Mutating a minibinder against a bacterial deaminase-reductase domain protein

The target is a bacterial bifunctional deaminase-reductase C-terminal domain-containing protein.

Target sequence: MQISAFIATSLDGFIARPDQSIDWLENATSDATEDYGYEAFVKDISSVVMGRKTFQRILTFPQWPFQHQRVIVLSQTMKAVPPSLKDSVQLFDGTPGQLVEILGAEGDTHVYVDGSRAIQSFIDENLLTDITLTTLPILIGDGVSLFGHLDRDVPLKHVSTKAFQNGFVQSHYLFSNCRL

Starting binder: MKSMSEFSKEEKNFLMAIGFGLVLMVPKEDVENKKKLRSLLHRAVYENDDQANEDFFDLFFKVMR

Predicted complex (target, then binder):
Amino acid sequence: MQISAFIATSLDGFIARPDQSIDWLENATSDATEDYGYEAFVKDISSVVMGRKTFQRILTFPQWPFQHQRVIVLSQTMKAVPPSLKDSVQLFDGTPGQLVEILGAEGDTHVYVDGSRAIQSFIDENLLTDITLTTLPILIGDGVSLFGHLDRDVPLKHVSTKAFQNGFVQSHYLFSNCRL
Amino acid sequence: MKSMSEFSKEEKNFLMAIGFGLVLMVPKEDVENKKKLRSLLHRAVYENDDQANEDFFDLFFKVMR
Repeated sequence: MQISAFIATSLDGFIARPDQSIDWLENATSDATEDYGYEAFVKDISSVVMGRKTFQRILTFPQWPFQHQRVIVLSQTMKAVPPSLKDSVQLFDGTPGQLVEILGAEGDTHVYVDGSRAIQSFIDENLLTDITLTTLPILIGDGVSLFGHLDRDVPLKHVSTKAFQNGFVQSHYLFSNCRL
Repeated sequence: MKSMSEFSKEEKNFLMAIGFGLVLMVPKEDVENKKKLRSLLHRAVYENDDQANEDFFDLFFKVMR
């Protein structure tokens, strides 16, 4: 089972401004002919893992956008999902390790972990297999840090890097200590 | 359904970020629909256009069927 992050940062390591704005990313990606491999990545995904805050924000949309993926929401405080989502959204109040055991037993093949907090929690338990990181040629100075605070060094193995004409650099890394 | 003008700035920033990710899920060959989706998302979030918000999701689901 593969457990992946696919995410963009500023060169100084932020995924959003402190007010959650991604205006810097929007402005840099106005060319509609390039998706940096995102569509192909998402086609391979069987399950999406996200935090409660991310889930609650998506619920403010008029319709649920994830119609072809199972969505798992990490929360110890949520008690139920809206009835319209019972078949596509699952709450989970355990650890990343407990979730990975369940997904593996169910035959899940490729899990997408989205959001800096969820990514950090999987890294902390050595459960993230790989990351595809797109770094933009901009410093924004402050914001939501992708990796946050780490209590230890986390070794990676480089797989590949591609530089784009707009100055984006995308690298793929394996987590050397991933416990599967 | 809540009108776009009733969302806070932070809520609109989240809506923009997620909507941007949804546009990236559309096949890159479908340039016209990606352009339409980007325009609708911009109008919904930055111009408080409730019809553009509905039109965004109608088009997205039609494309991703």

All structures and outcomes here come from computer prediction, and none is measured in the lab.

1. What does I18V do in the binder's first helix? Result: Predicted binding is essentially unchanged. Valine is one carbon shorter than isoleucine but still rests against target I58 and F61. The starting binder remains the parent, the best design so far and the basis for each comparison.

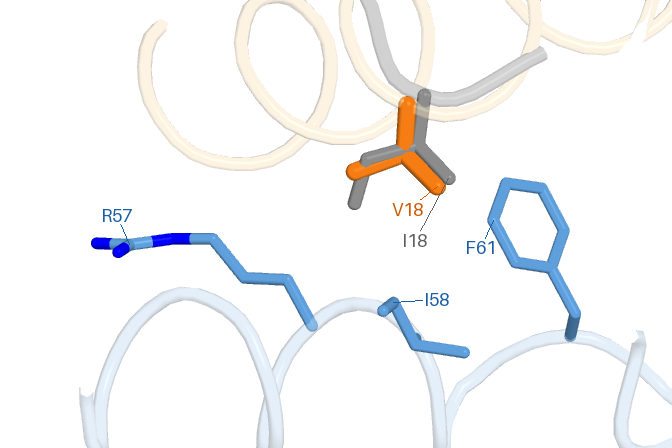
Binder mutation I18V beside target R57, I58 and F61, with the old side chain gray, the new one orange and target residues blue. These views use one predicted model apiece and draw its polar contacts as dashes; some don't hold up in repeat predictions, and the text doesn't count them.

2. How does the binder fare with A17F in helix 1 and F61R in helix 3? Result: It underperforms in silico. In the parent, A17 touches target I22, while binder F61 lies along target Q63, W64, P65 and Q67. The variant has no reliable pose, so crowding at 17 and an ill-suited charge at 61 are both possible causes.

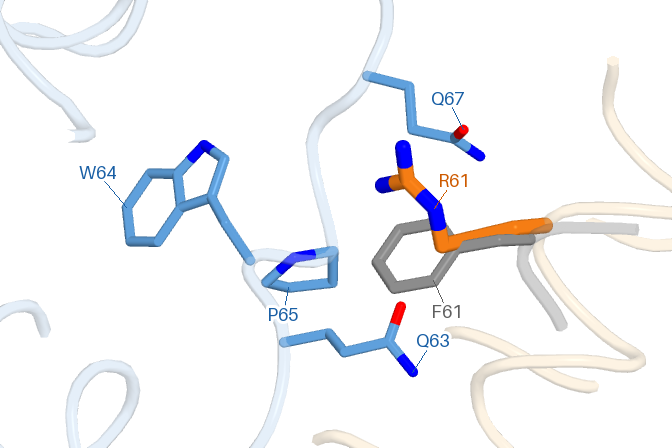
Binder mutation F61R with target Q63, W64, P65 and Q67.

3. What if N13D puts an acid in binder helix 1? Result: Predicted binding is much weaker. Binder N13 hydrogen-bonds to the backbone of target D19 and touches target Q20 and S21. Aspartate has a similar shape, but its charged side chain cannot donate a hydrogen bond, which may be why the variant cannot be placed with confidence.

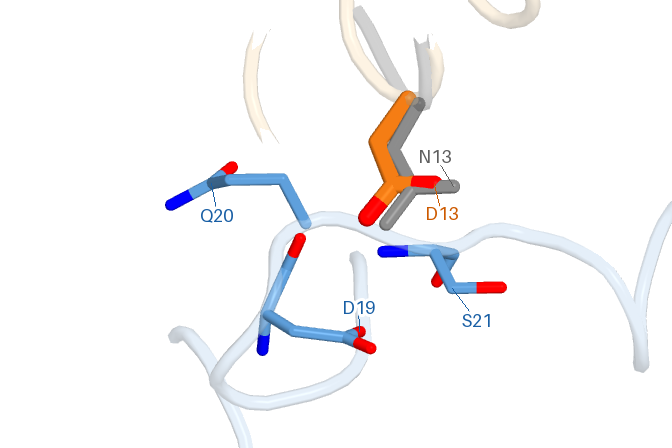
Binder mutation N13D, laid onto the parent's pose, near target D19, Q20 and S21.

4. What comes of pairing F20Q in binder helix 1 with F60Y in helix 3? Result: The calculation strongly disfavors the pair. The parent's F20 nestles against target I22, L25 and T29, and its F60 meets target P65. Putting polar glutamine on a largely hydrophobic patch is a plausible cost, but the new pose is uncertain and neither mutation is tested alone.

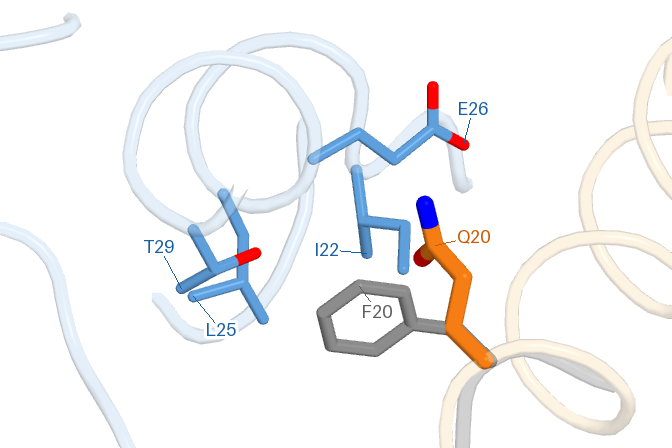
Binder mutation F20Q, overlaid on the parent's pose, with target I22, L25, E26 and T29.

5. How about two histidines in the binder, N13H and K28H? Result: This design is predicted to bind far worse. It replaces both the asparagine that bonds to target D19 and a loop lysine that leans on target D35. No dependable pose shows what either histidine does instead.

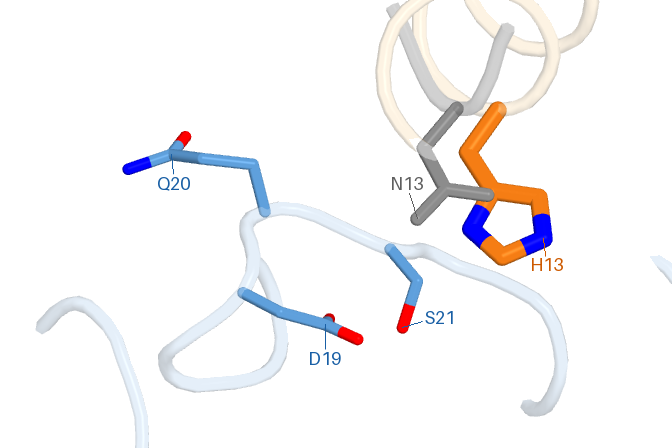
Binder mutation N13H next to target D19, Q20 and S21.

6. What happens with I18S in binder helix 1? Result: The mutation is computed to be unfavorable. The variant's placement is unclear, but small, polar serine probably cannot cover target I58 and F61 as both isoleucine and valine do.

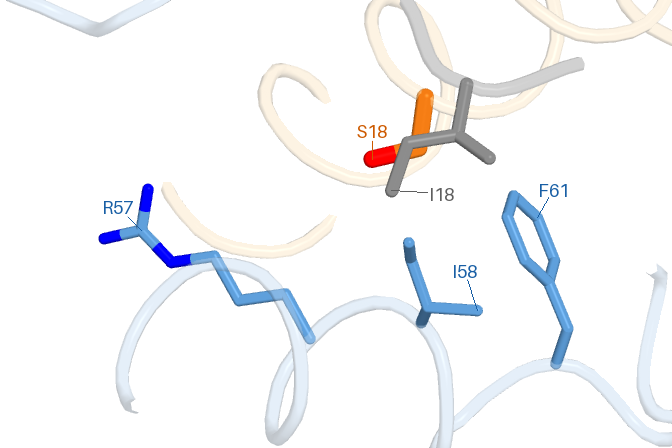
Binder mutation I18S with target R57, I58 and F61.

7. What is the effect of E11Y in binder helix 1 together with R38Y in helix 2? Result: The design underperforms badly in silico. The parent's E11 has no consistent target partner, whereas its R38 hydrogen-bonds to the backbone of target T29. Losing that bond could be the cause, though with no trustworthy pose for the pair, E11Y cannot be cleared.

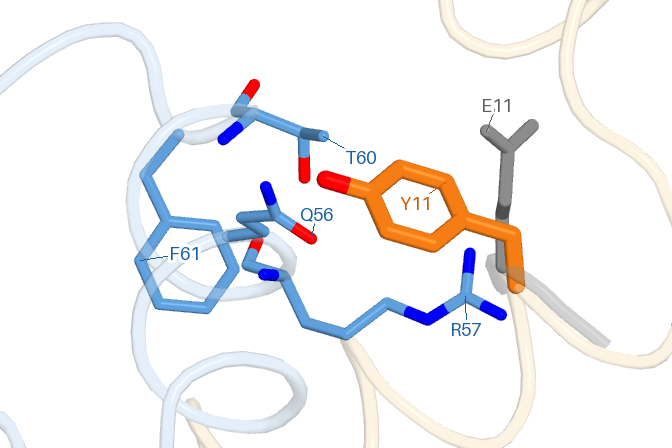
Binder mutation E11Y, placed on the parent's pose, beside target Q56, R57, T60 and F61.

8. What does the binder's N13H do alone? Result: Predicted binding is weaker. The model settles on no convincing arrangement, perhaps because the bulkier ring cannot reproduce asparagine's bond to the target D19 backbone. The drop is smaller than in design 5, suggesting that K28H adds a cost there.

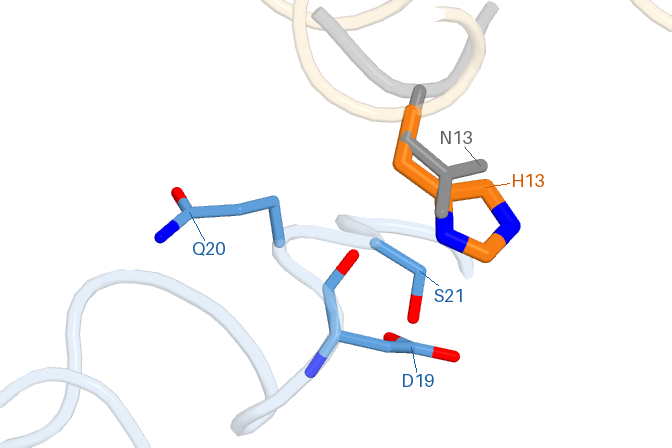
The single binder mutation N13H among target D19, Q20 and S21.

9. What follows from L24A, late in binder helix 1? Result: It is heavily disfavored by the calculation. Binder L24 sits against target D35 and Y38. Alanine's lone methyl group likely falls short of that surface, although the variant's own contacts are unresolved.

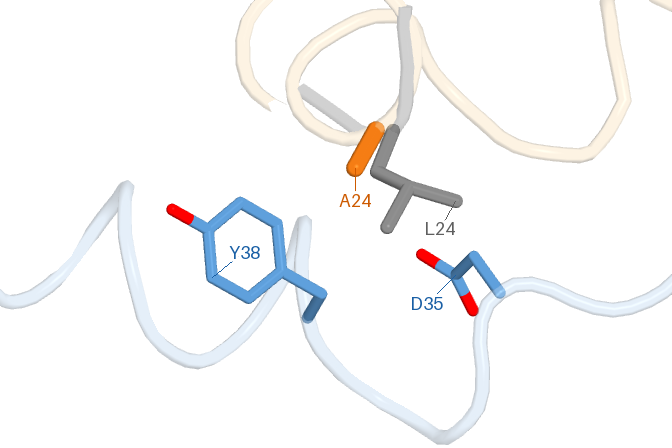
Binder mutation L24A, superposed on the parent's pose, with target D35 and Y38.

10. What if F14E swaps a ring for an acid in binder helix 1? Result: Predicted binding is much stronger. Phenylalanine simply lies against target R57, whereas glutamate keeps that contact, forms a salt bridge with it and also reaches target Q20. Binder E11, L15 and I18 now touch R57 too, which suggests that the opposite charge holds the arginine where its neighbors can pack around it. This design becomes the parent.

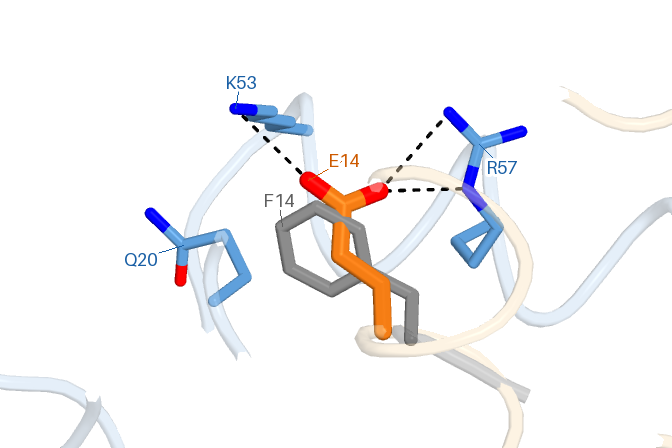
Binder mutation F14E with target Q20, K53 and R57.

11. How does the same swap play out in binder helix 3, as F57E? Result: The design is predicted to bind much worse. Binder F57 covers target F61, P62 and Q63, and the variant lacks a credible pose. Unlike position 14, this site has no positively charged partner among its contacts, so glutamate probably gives up hydrophobic packing for nothing in return.

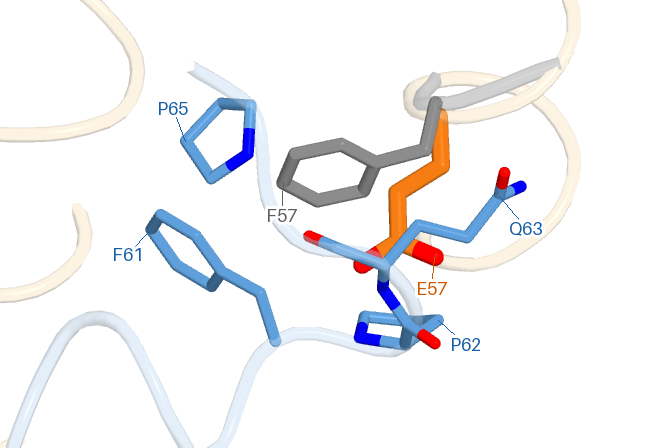
Binder mutation F57E, laid onto the parent's pose, by target F61, P62, Q63 and P65.

12. What do K34R and K35H do together in binder helix 2? Result: They are computed to be highly unfavorable. Both lysines only graze target A32. The new R34 forms a salt bridge with target D35, while H35 has no lasting contact. Elsewhere, binder L24, M25 and P27 lose their contacts with target D35, Y38 and E39, respectively. That lost packing may outweigh the new bridge.

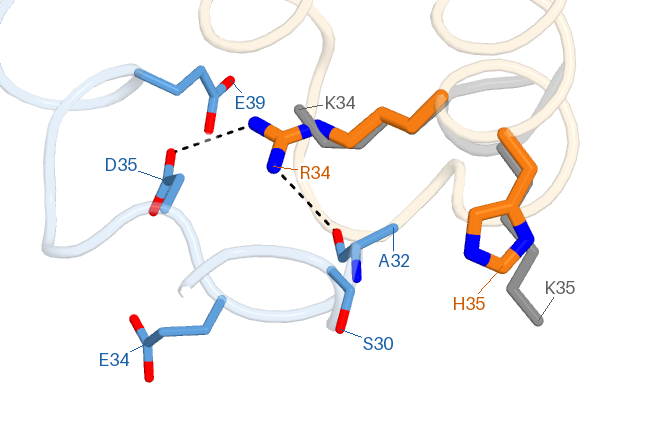
Binder mutations K34R and K35H with target S30, A32, E34, D35 and E39.

13. How does I18V fare now that the binder carries F14E? Result: It underperforms the parent by a wide margin in silico. Valine keeps target I58 and F61 but misses R57, which isoleucine touches in this parent. Binder L15, M25 and F57 also lose touch with target R57, V42 and Q63, respectively. A salt bridge from binder K9 to target D19 and a hydrogen bond from binder R38 to the target E26 backbone appear, but seemingly do not compensate. The contrast with design 1 suggests that the extra carbon matters once R57 packs against it.

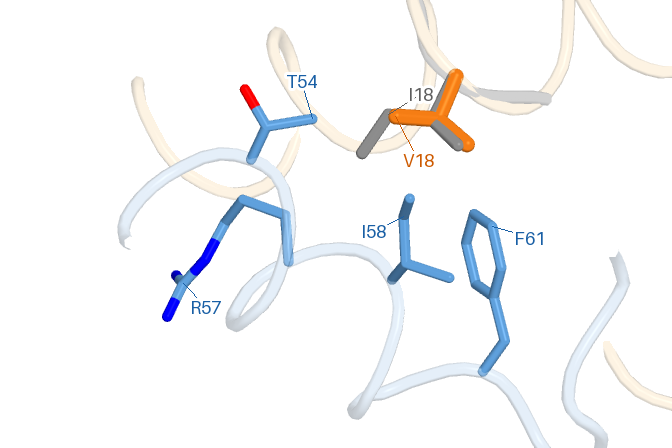
Binder mutation I18V with target T54, R57, I58 and F61.

14. What about N13Q and F60S, in binder helices 1 and 3? Result: Predicted binding is far weaker. Glutamine keeps the amide but extends it, possibly spoiling the bond to target D19, and serine removes the ring that meets target P65. The complex is too uncertain to favor either explanation.

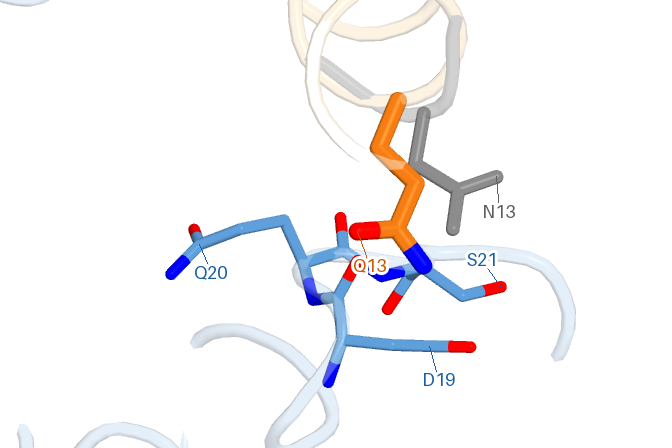
Binder mutation N13Q, overlaid on the parent's pose, near target D19, Q20 and S21.

15. What happens when binder helix 1 takes both L15I and G21K? Result: The design outperforms its parent in silico. Isoleucine touches target R57 and F61, as leucine does. Where glycine only brushes target Y38, lysine lies against it and forms a salt bridge with D114 on a target strand. Binder I18 also gains target T54, and binder M25 gains target F66. The new charge pair is an appealing explanation, but neither mutation is isolated. Both are carried forward.

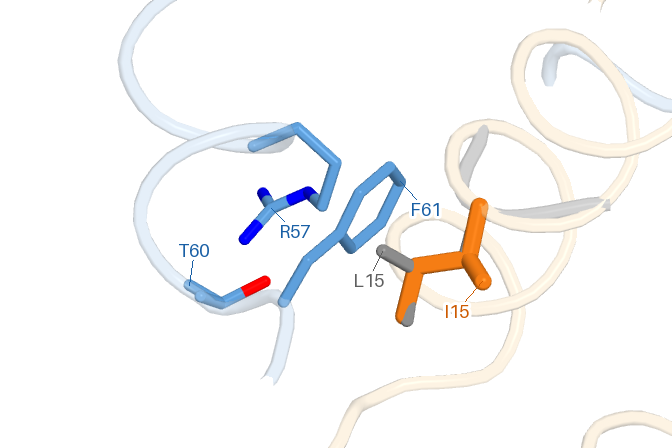
Binder mutation L15I beside target R57, T60 and F61.

16. What does F61L do in binder helix 3? Result: It is favored by the calculation. Leucine stays against target Q63, P65 and Q67 but drops phenylalanine's contact with W64. The contacts do not explain the gain, though a smaller hydrophobic group may fit this loop more easily. This design is the new parent.

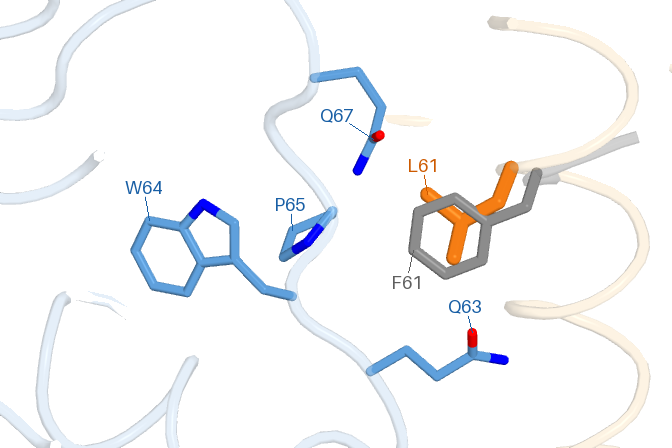
Binder mutation F61L with target Q63, W64, P65 and Q67.

17. And K34R by itself, in binder helix 2? Result: Predicted binding stays about level. Lysine skims target A32, and arginine adds only glancing contact with target E34 and D35. This hints that the loss in design 12 comes from K35H or the combination, although the parents differ. K34R is not kept.

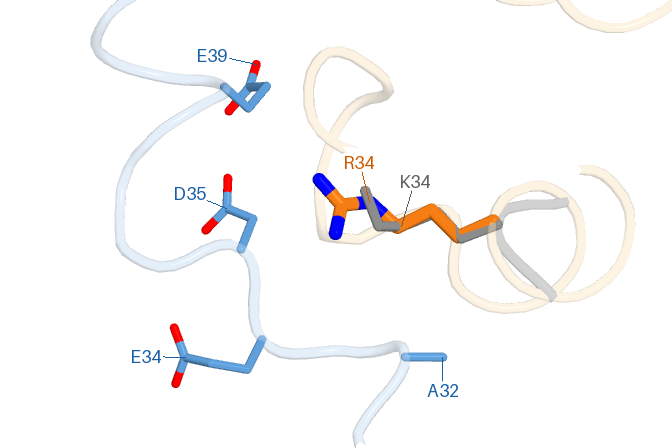
Binder mutation K34R near target A32, E34, D35 and E39.

The best overall is design 16, which carries F14E, L15I, G21K and F61L. Its interface is modelled with confidence, and it is predicted to bind far better than the starting binder.

Final binder: MKSMSEFSKEEKNEIMAIGFKLVLMVPKEDVENKKKLRSLLHRAVYENDDQANEDFFDLFLKVMR

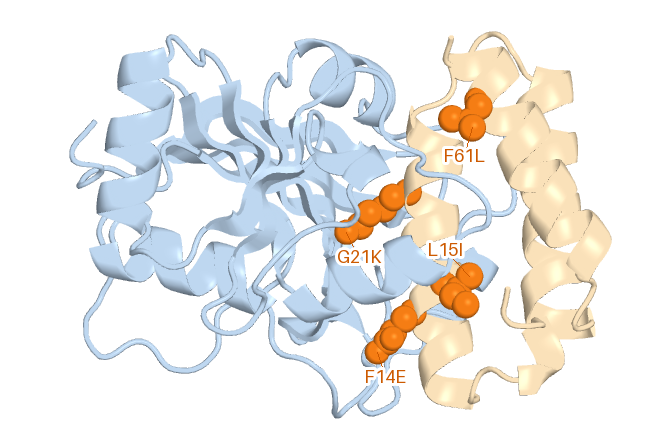
The whole final complex, with the target pale blue, the binder pale orange and side chains that differ from the start as orange spheres.

What does this target want from a binder? The predictions favor a first helix that matches the target's charges. Glutamate at binder position 14 has the clearest support, and in the final model it bridges target K53 and R57, flanked by binder E10 and E11. Lysine at 21 pairs with target D114, though it is tested only alongside isoleucine at 15.

The predictions also favor hydrophobic bulk on the binder: isoleucine at 18 against target R57, I58 and F61, leucine at 24 against target Y38, and phenylalanine at 57 against target F61 and P62. At binder position 61, leucine is preferred to phenylalanine. Asparagine at 13 suits the target D19 backbone, and paired mutations suggest, less firmly, keeping binder F20, K28, R38 and F60.

The calculations argue against replacing binder N13, shrinking I18 or L24, putting polar groups on the hydrophobic contacts at 18 and 57, or gaining a salt bridge at the expense of nearby packing.